Mutations in a nanobody designed against a DUF3168 domain-containing protein

Target sequence: MTKDKALHAWFSQFLPSYPTSNVPDDAVFPWLTYELITGSWESGEIPLTVNLWYYTESEAMPNAKAQEISDAIGMGGCMVAYDGGAMWIKRGSPWCQNIADESDKNIKRRYLNITVEYLSQN

Starting nanobody, numbered sequentially along the chain: DVQLVESGGGLVQAGGSLRLSCAASGFTFSEYVMIWGRQAPGKGREWVSGILPEGNSAAYASSVKGRFTISRDNAKNTLYLQMNNLKPEDTALYYCVKQTNQDTSDGVKIPTNHYWGQGTQVTVSS

A model of the two together, with the target as the first chain:
Amino acid sequence: MTKDKALHAWFSQFLPSYPTSNVPDDAVFPWLTYELITGSWESGEIPLTVNLWYYTESEAMPNAKAQEISDAIGMGGCMVAYDGGAMWIKRGSPWCQNIADESDKNIKRRYLNITVEYLSQN
Amino acid sequence: DVQLVESGGGLVQAGGSLRLSCAASGFTFSEYVMIWGRQAPGKGREWVSGILPEGNSAAYASSVKGRFTISRDNAKNTLYLQMNNLKPEDTALYYCVKQTNQDTSDGVKIPTNHYWGQGTQVTVSS
């Protein structure tokens, strides 16, 4: 499994997941979007733009999913295999931001602060 | 100076078990991701398993998942690999690695120094 496929599979265990630029027109709430932000090539840690998208009056539903993801990552992060190595997924700080939609209060968006470090033998 | 010394290899029949150890010195063991790798005769190096600094999460190559278990004892500066249900295909020189190599999602490699042990031979007879 390639790096990209392993990352997609890891996010997909929580919600239907899409790259931020490629959400299908027929996607059904809730879903998750993610995108790697190209960062400093010297740090090794790559921040992701990760958002949970809900259509609901409930603040509890998106908060509960954010907590589920936080627990799956854990205090020191988690390790997920891909061909020839593993990725180290870590929580960032602040963990979760509530981003209100100005046009529709029922659109609940949670921005999650997640980083990935790719660990290959070479 | 970083030193990594593997032990516990040997000759074992298929279906058997071995437990490898890697004694680490010369660095703060508990701060680093540790890796088991292997190299079969005439082949390139193969990533086998890795474990996070605190030991809280580990990952495995698909060829060994469910049969091998990586663990670490940070108080003893020792990395372990429990190998069960061994197959002839597992025959290789096994070595531990202090992980310093990183790879980006776009394929740009960050220059790093690996530290390798000399390895311990595992031979699985059919």

None of these nanobodies was made or assayed; all structures and binding effects are predictions.

1. Ile51Pro, in CDR2, scored far below its parent, the starting design. Ile51 had only grazed target Met79, yet the mutant could not be placed reliably on the target. Proline restricts the backbone and lacks an amide hydrogen, so it may have distorted the support for the neighbouring CDR2 residues.

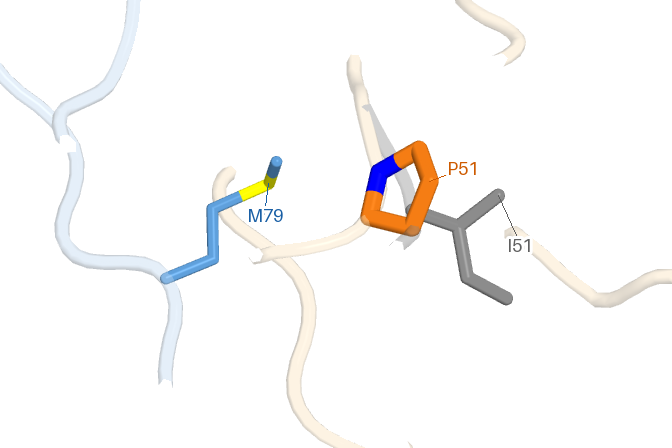
Ile51Pro laid onto the parent's pose, with the old side chain gray, the new one orange and target Met79 blue. These views use one predicted model apiece and draw its polar contacts as dashes; a bond that most other predictions lack is treated as absent in the text.

2. Ala59Val, also in CDR2, greatly reduced predicted binding. The alanine's methyl group had rested against target Met79 and Ala81, whereas valine left no dependable binding pose. A branched side chain was probably too bulky for such a close approach.

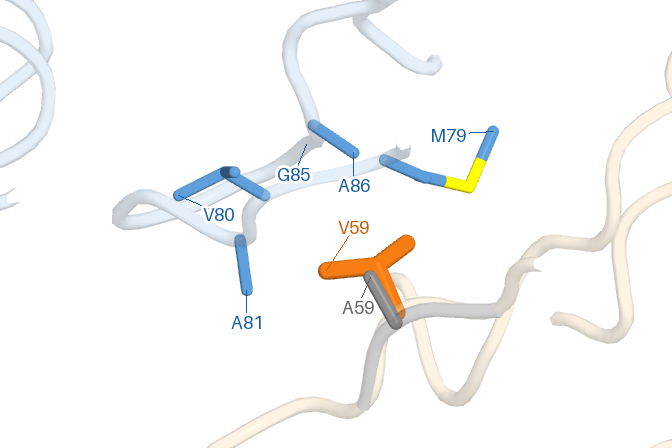
Ala59Val laid onto the parent's pose, beside target Met79, Val80, Ala81, Gly85 and Ala86.

3. Asn101Arg, in CDR3, left predicted binding essentially unchanged and was not kept. Asparagine had touched target Asn122; arginine instead lay against target Trp88 and formed a salt bridge with Glu117. It also approached the target's positively charged Lys90, and that repulsion may have offset the gains.

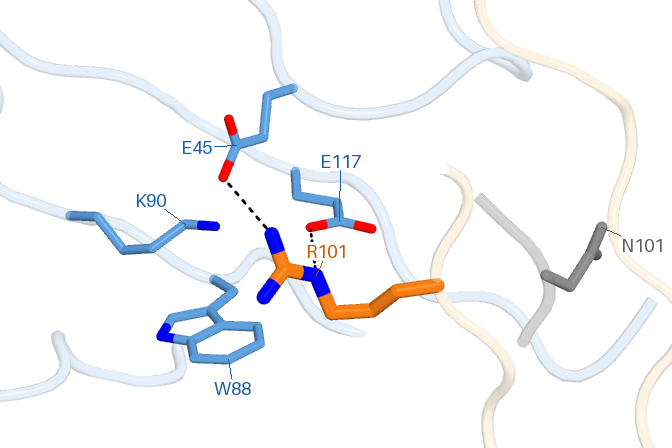
Asn101Arg with the parent laid onto the new pose, near target Glu45, Trp88, Lys90 and Glu117.

4. Ala59Val/Asp103Ser, spanning CDR2 and CDR3, scored far below the parent. Asp103 had formed a salt bridge with target Lys3 and a backbone hydrogen bond with target Tyr118, but the double mutant had no reliable pose. Because Ala59Val alone had done the same, the effect of the serine could not be separated.

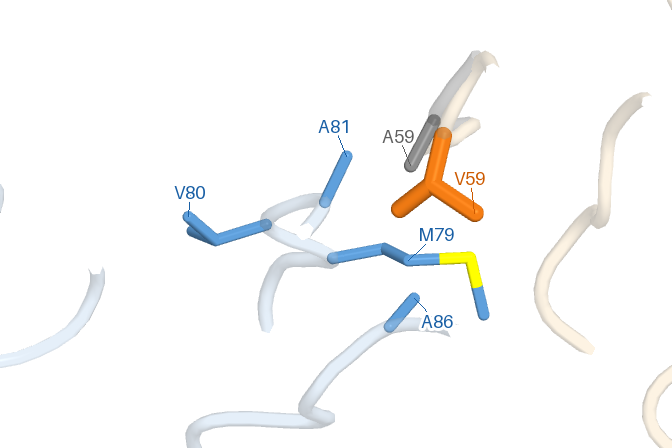
Ala59Val from the double mutant, laid onto the parent's pose beside target Met79, Val80, Ala81 and Ala86.

5. Asn101Arg/Ser105Pro, both in CDR3, improved predicted binding and became the parent. Ser105 had only brushed target Leu36, Ile46 and Tyr118, while proline settled against all three and Trp41. Arg101 held no consistent contact here. Since Asn101Arg alone had been neutral, the gain probably came from fitting proline's nonpolar ring to this hydrophobic patch, although the two mutations may have cooperated.

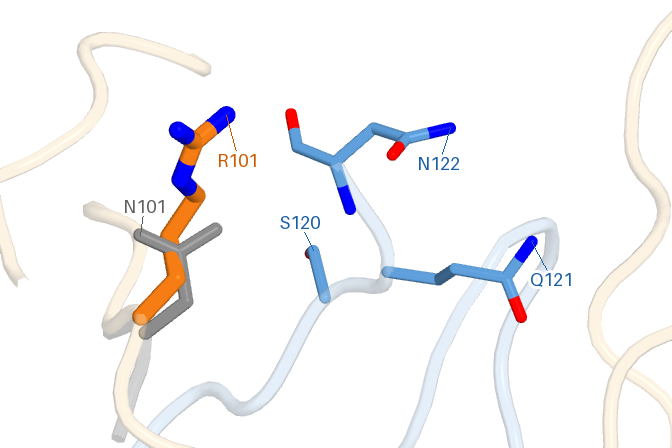
Asn101Arg in the double mutant, with target Ser120, Gln121 and Asn122.

6. Leu52Ile/Asp106Ala, in CDR2 and CDR3, was less likely to bind, by the model. Isoleucine kept leucine's contacts with target Met79 and Trp88 but exchanged Cys78 for Gly76, and alanine lost the aspartate's faint contact with target Trp41. The pose shifted, and binder Asn56 lost its hydrogen bonds to the backbone of target Met75 and Gly77. Branching nearer the backbone may have displaced CDR2, but neither mutation was tried alone.

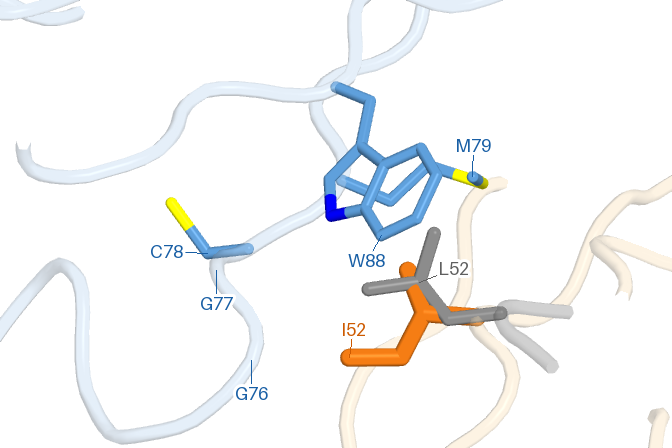
Leu52Ile with target Gly76, Gly77, Cys78, Met79 and Trp88.

7. Asp106Thr, in CDR3, scored about level with the parent and was not carried forward. Aspartate had only skimmed target Trp41, and threonine made no lasting contact. The negative charge at this peripheral position appeared to matter little.

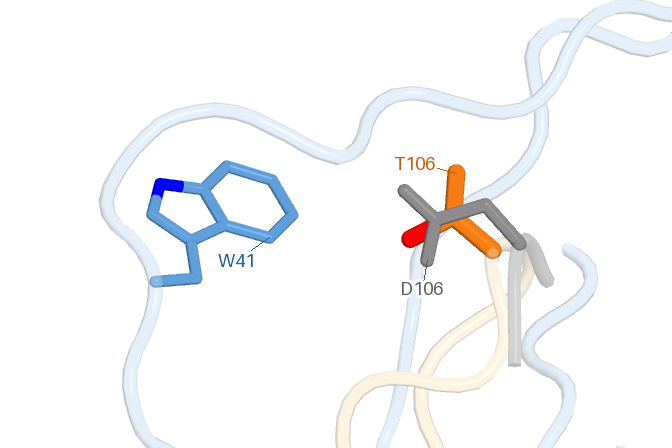
Asp106Thr with target Trp41.

8. With Gln102Pro/Pro105Phe, both in CDR3, predicted binding was sharply reduced. Position 102 touched target Gly44 before and after, but phenylalanine kept only a glancing contact with target Trp41 from the patch that Pro105 had covered. Binder Trp47, Ala59 and Tyr95 also lost contacts. Either the larger ring or the relocation of a proline could have reshaped the loop.

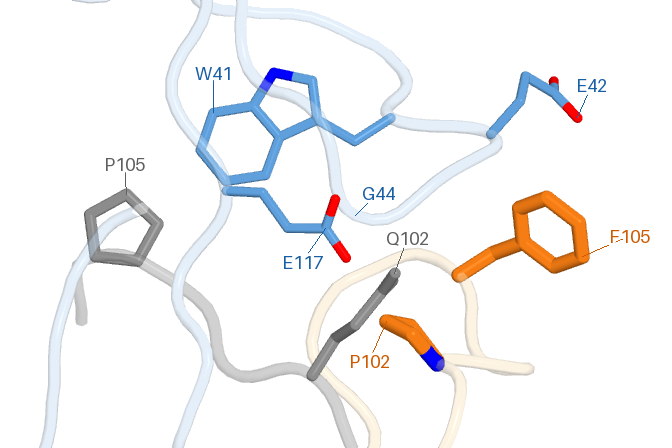
Gln102Pro/Pro105Phe with the parent laid onto the new pose, near target Trp41, Glu42, Gly44 and Glu117.

9. Thr104Tyr, in CDR3, made the design much less likely to bind, by the model. Threonine had sat against target Trp41, while tyrosine found no stable partner. Aromatic rings can stack on tryptophan, but this site apparently suited a more compact side chain.

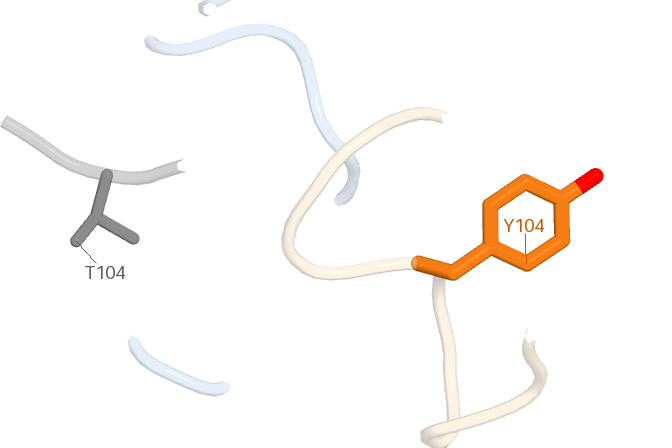
Thr104Tyr with the parent laid onto the new pose and no target residue near enough to be drawn.

10. Ile35Tyr, in CDR1, scored above the parent and was carried forward alongside Arg101 and Pro105. Isoleucine had scarcely reached target Gln121, whereas tyrosine lay against it. The longer side chain probably offered the glutamine a broader surface, enough to outweigh the loss of binder Tyr95's contact and hydrogen bond with that same residue.

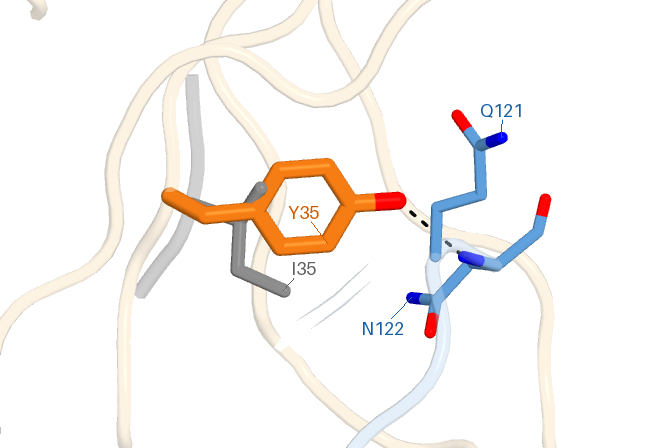
Ile35Tyr with target Gln121 and Asn122.

11. Ile51Tyr, in CDR2, scored far below the new parent. Isoleucine's contact with target Met79 had been marginal, but tyrosine, like proline, left no trustworthy pose. The contacts did not explain either result, suggesting that Ile51 supported the nanobody's own structure.

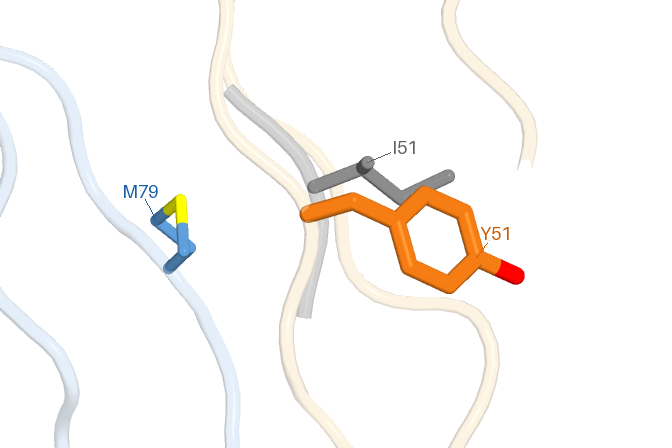
Ile51Tyr with target Met79.

12. Tyr35Ser/Ser57Gly, in CDR1 and CDR2, reduced predicted binding by a wide margin. Ser35 hardly reached target Gln121, and Gly57 lost both the contact with target Cys78 and the hydrogen bond to the backbone of target Met79. Binder Asn56 also lost its bond to target Gly77. Shortening either side chain could have been costly, and their shares remained unresolved.

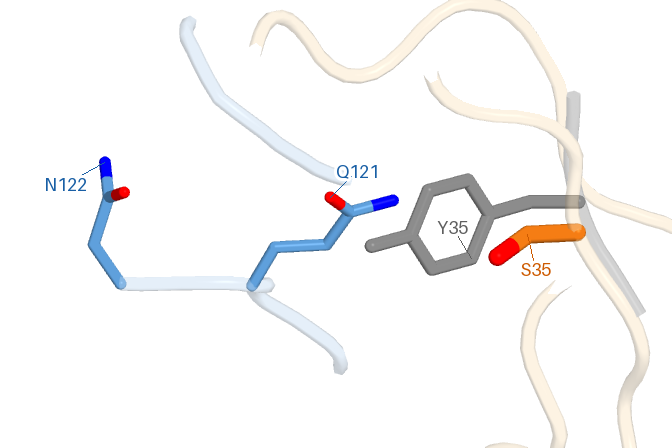
Tyr35Ser with target Gln121 and Asn122.

13. Pro105His, in CDR3, was less likely to bind than the parent, by the model. Proline had nestled against target Trp41 and Ile46, but histidine made no persistent contact. Elsewhere, binder His114 gained contacts, while Tyr35 left target Gln121 and Arg101 approached the like charge of target Lys90. A larger, more polar residue seemed to suit the hydrophobic patch less well, and proline's rigidity may also have mattered.

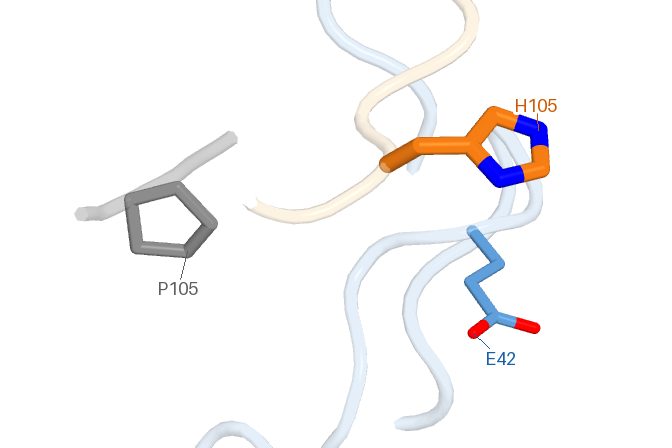
Pro105His with the parent laid onto the new pose, near target Glu42.

14. Leu52Asn, in CDR2, scored below the parent. Leucine had contacted target Cys78, Met79 and Trp88, of which asparagine kept only Met79. It gained a hydrogen bond to the backbone of target Gly77, but binder Asn56 lost its own bond there. The mutation thus appeared to give up nonpolar contact while merely trading one hydrogen bond for another.

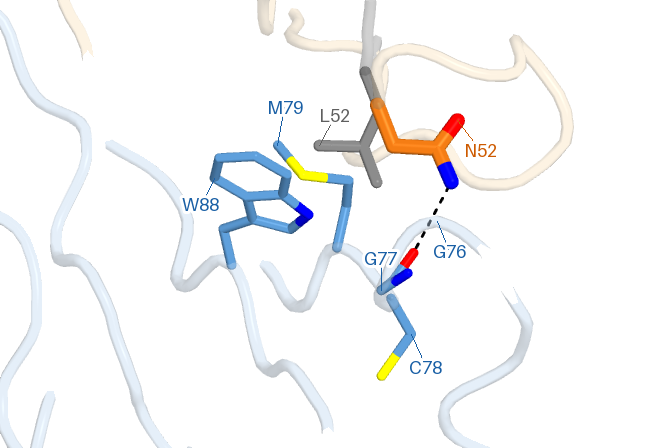
Leu52Asn with target Gly76, Gly77, Cys78, Met79 and Trp88.

15. Asp103Ser, in CDR3, reduced predicted binding. Aspartate had made a salt bridge with target Lys3, a backbone hydrogen bond with target Tyr118 and a hydrogen bond to target Ser120. Serine only brushed target Gly44. Since even the backbone bond disappeared, the carboxylate probably helped hold this stretch of the loop in place.

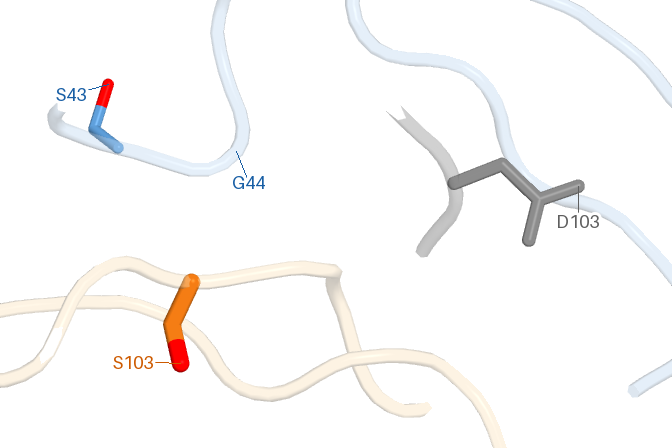
Asp103Ser with the parent laid onto the new pose, near target Ser43 and Gly44.

The best overall was design 10, which carried Ile35Tyr/Asn101Arg/Ser105Pro. It scored far above the starting nanobody, and its interface was predicted with confidence.

Final sequence: DVQLVESGGGLVQAGGSLRLSCAASGFTFSEYVMYWGRQAPGKGREWVSGILPEGNSAAYASSVKGRFTISRDNAKNTLYLQMNNLKPEDTALYYCVKQTRQDTPDGVKIPTNHYWGQGTQVTVSS

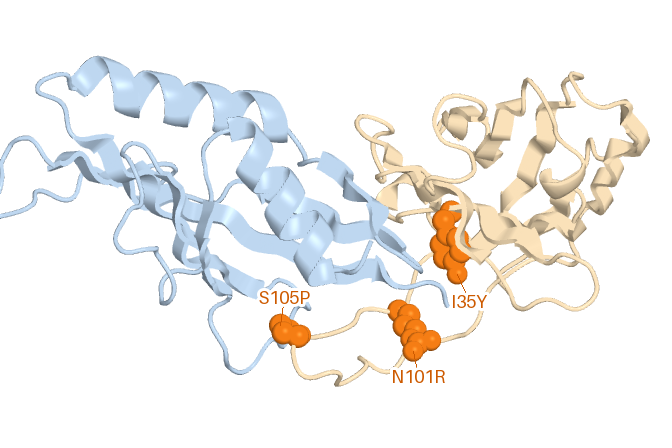
The final complex, with the target pale blue, the nanobody pale orange and the side chains of Tyr35, Arg101 and Pro105 as orange spheres.

The predictions favored a binder that covered the target's nonpolar patches with closely fitted side chains. Around target Met79 and Trp88, this meant hydrophobic Leu52 and small Ala59, accompanied by Val33 and Pro53. At target Trp41 it meant compact Thr104 and Pro105, with the proline also reaching Ile46. Aromatic Tyr35 and framework Trp47 met target Gln121. Polar anchors completed the modelled interface: acidic Asp103 paired with target Lys3, while binder Asn56, Ser57 and Gln99 hydrogen-bonded to the target's backbone.

Binder positions 101 and 106 tolerated the single mutations tried. The predictions argued against extra bulk at 59, large rings at 104 or 105, a polar replacement at 52, loss of the charge at 103, and proline or tyrosine in place of Ile51, even though that residue hardly met the target.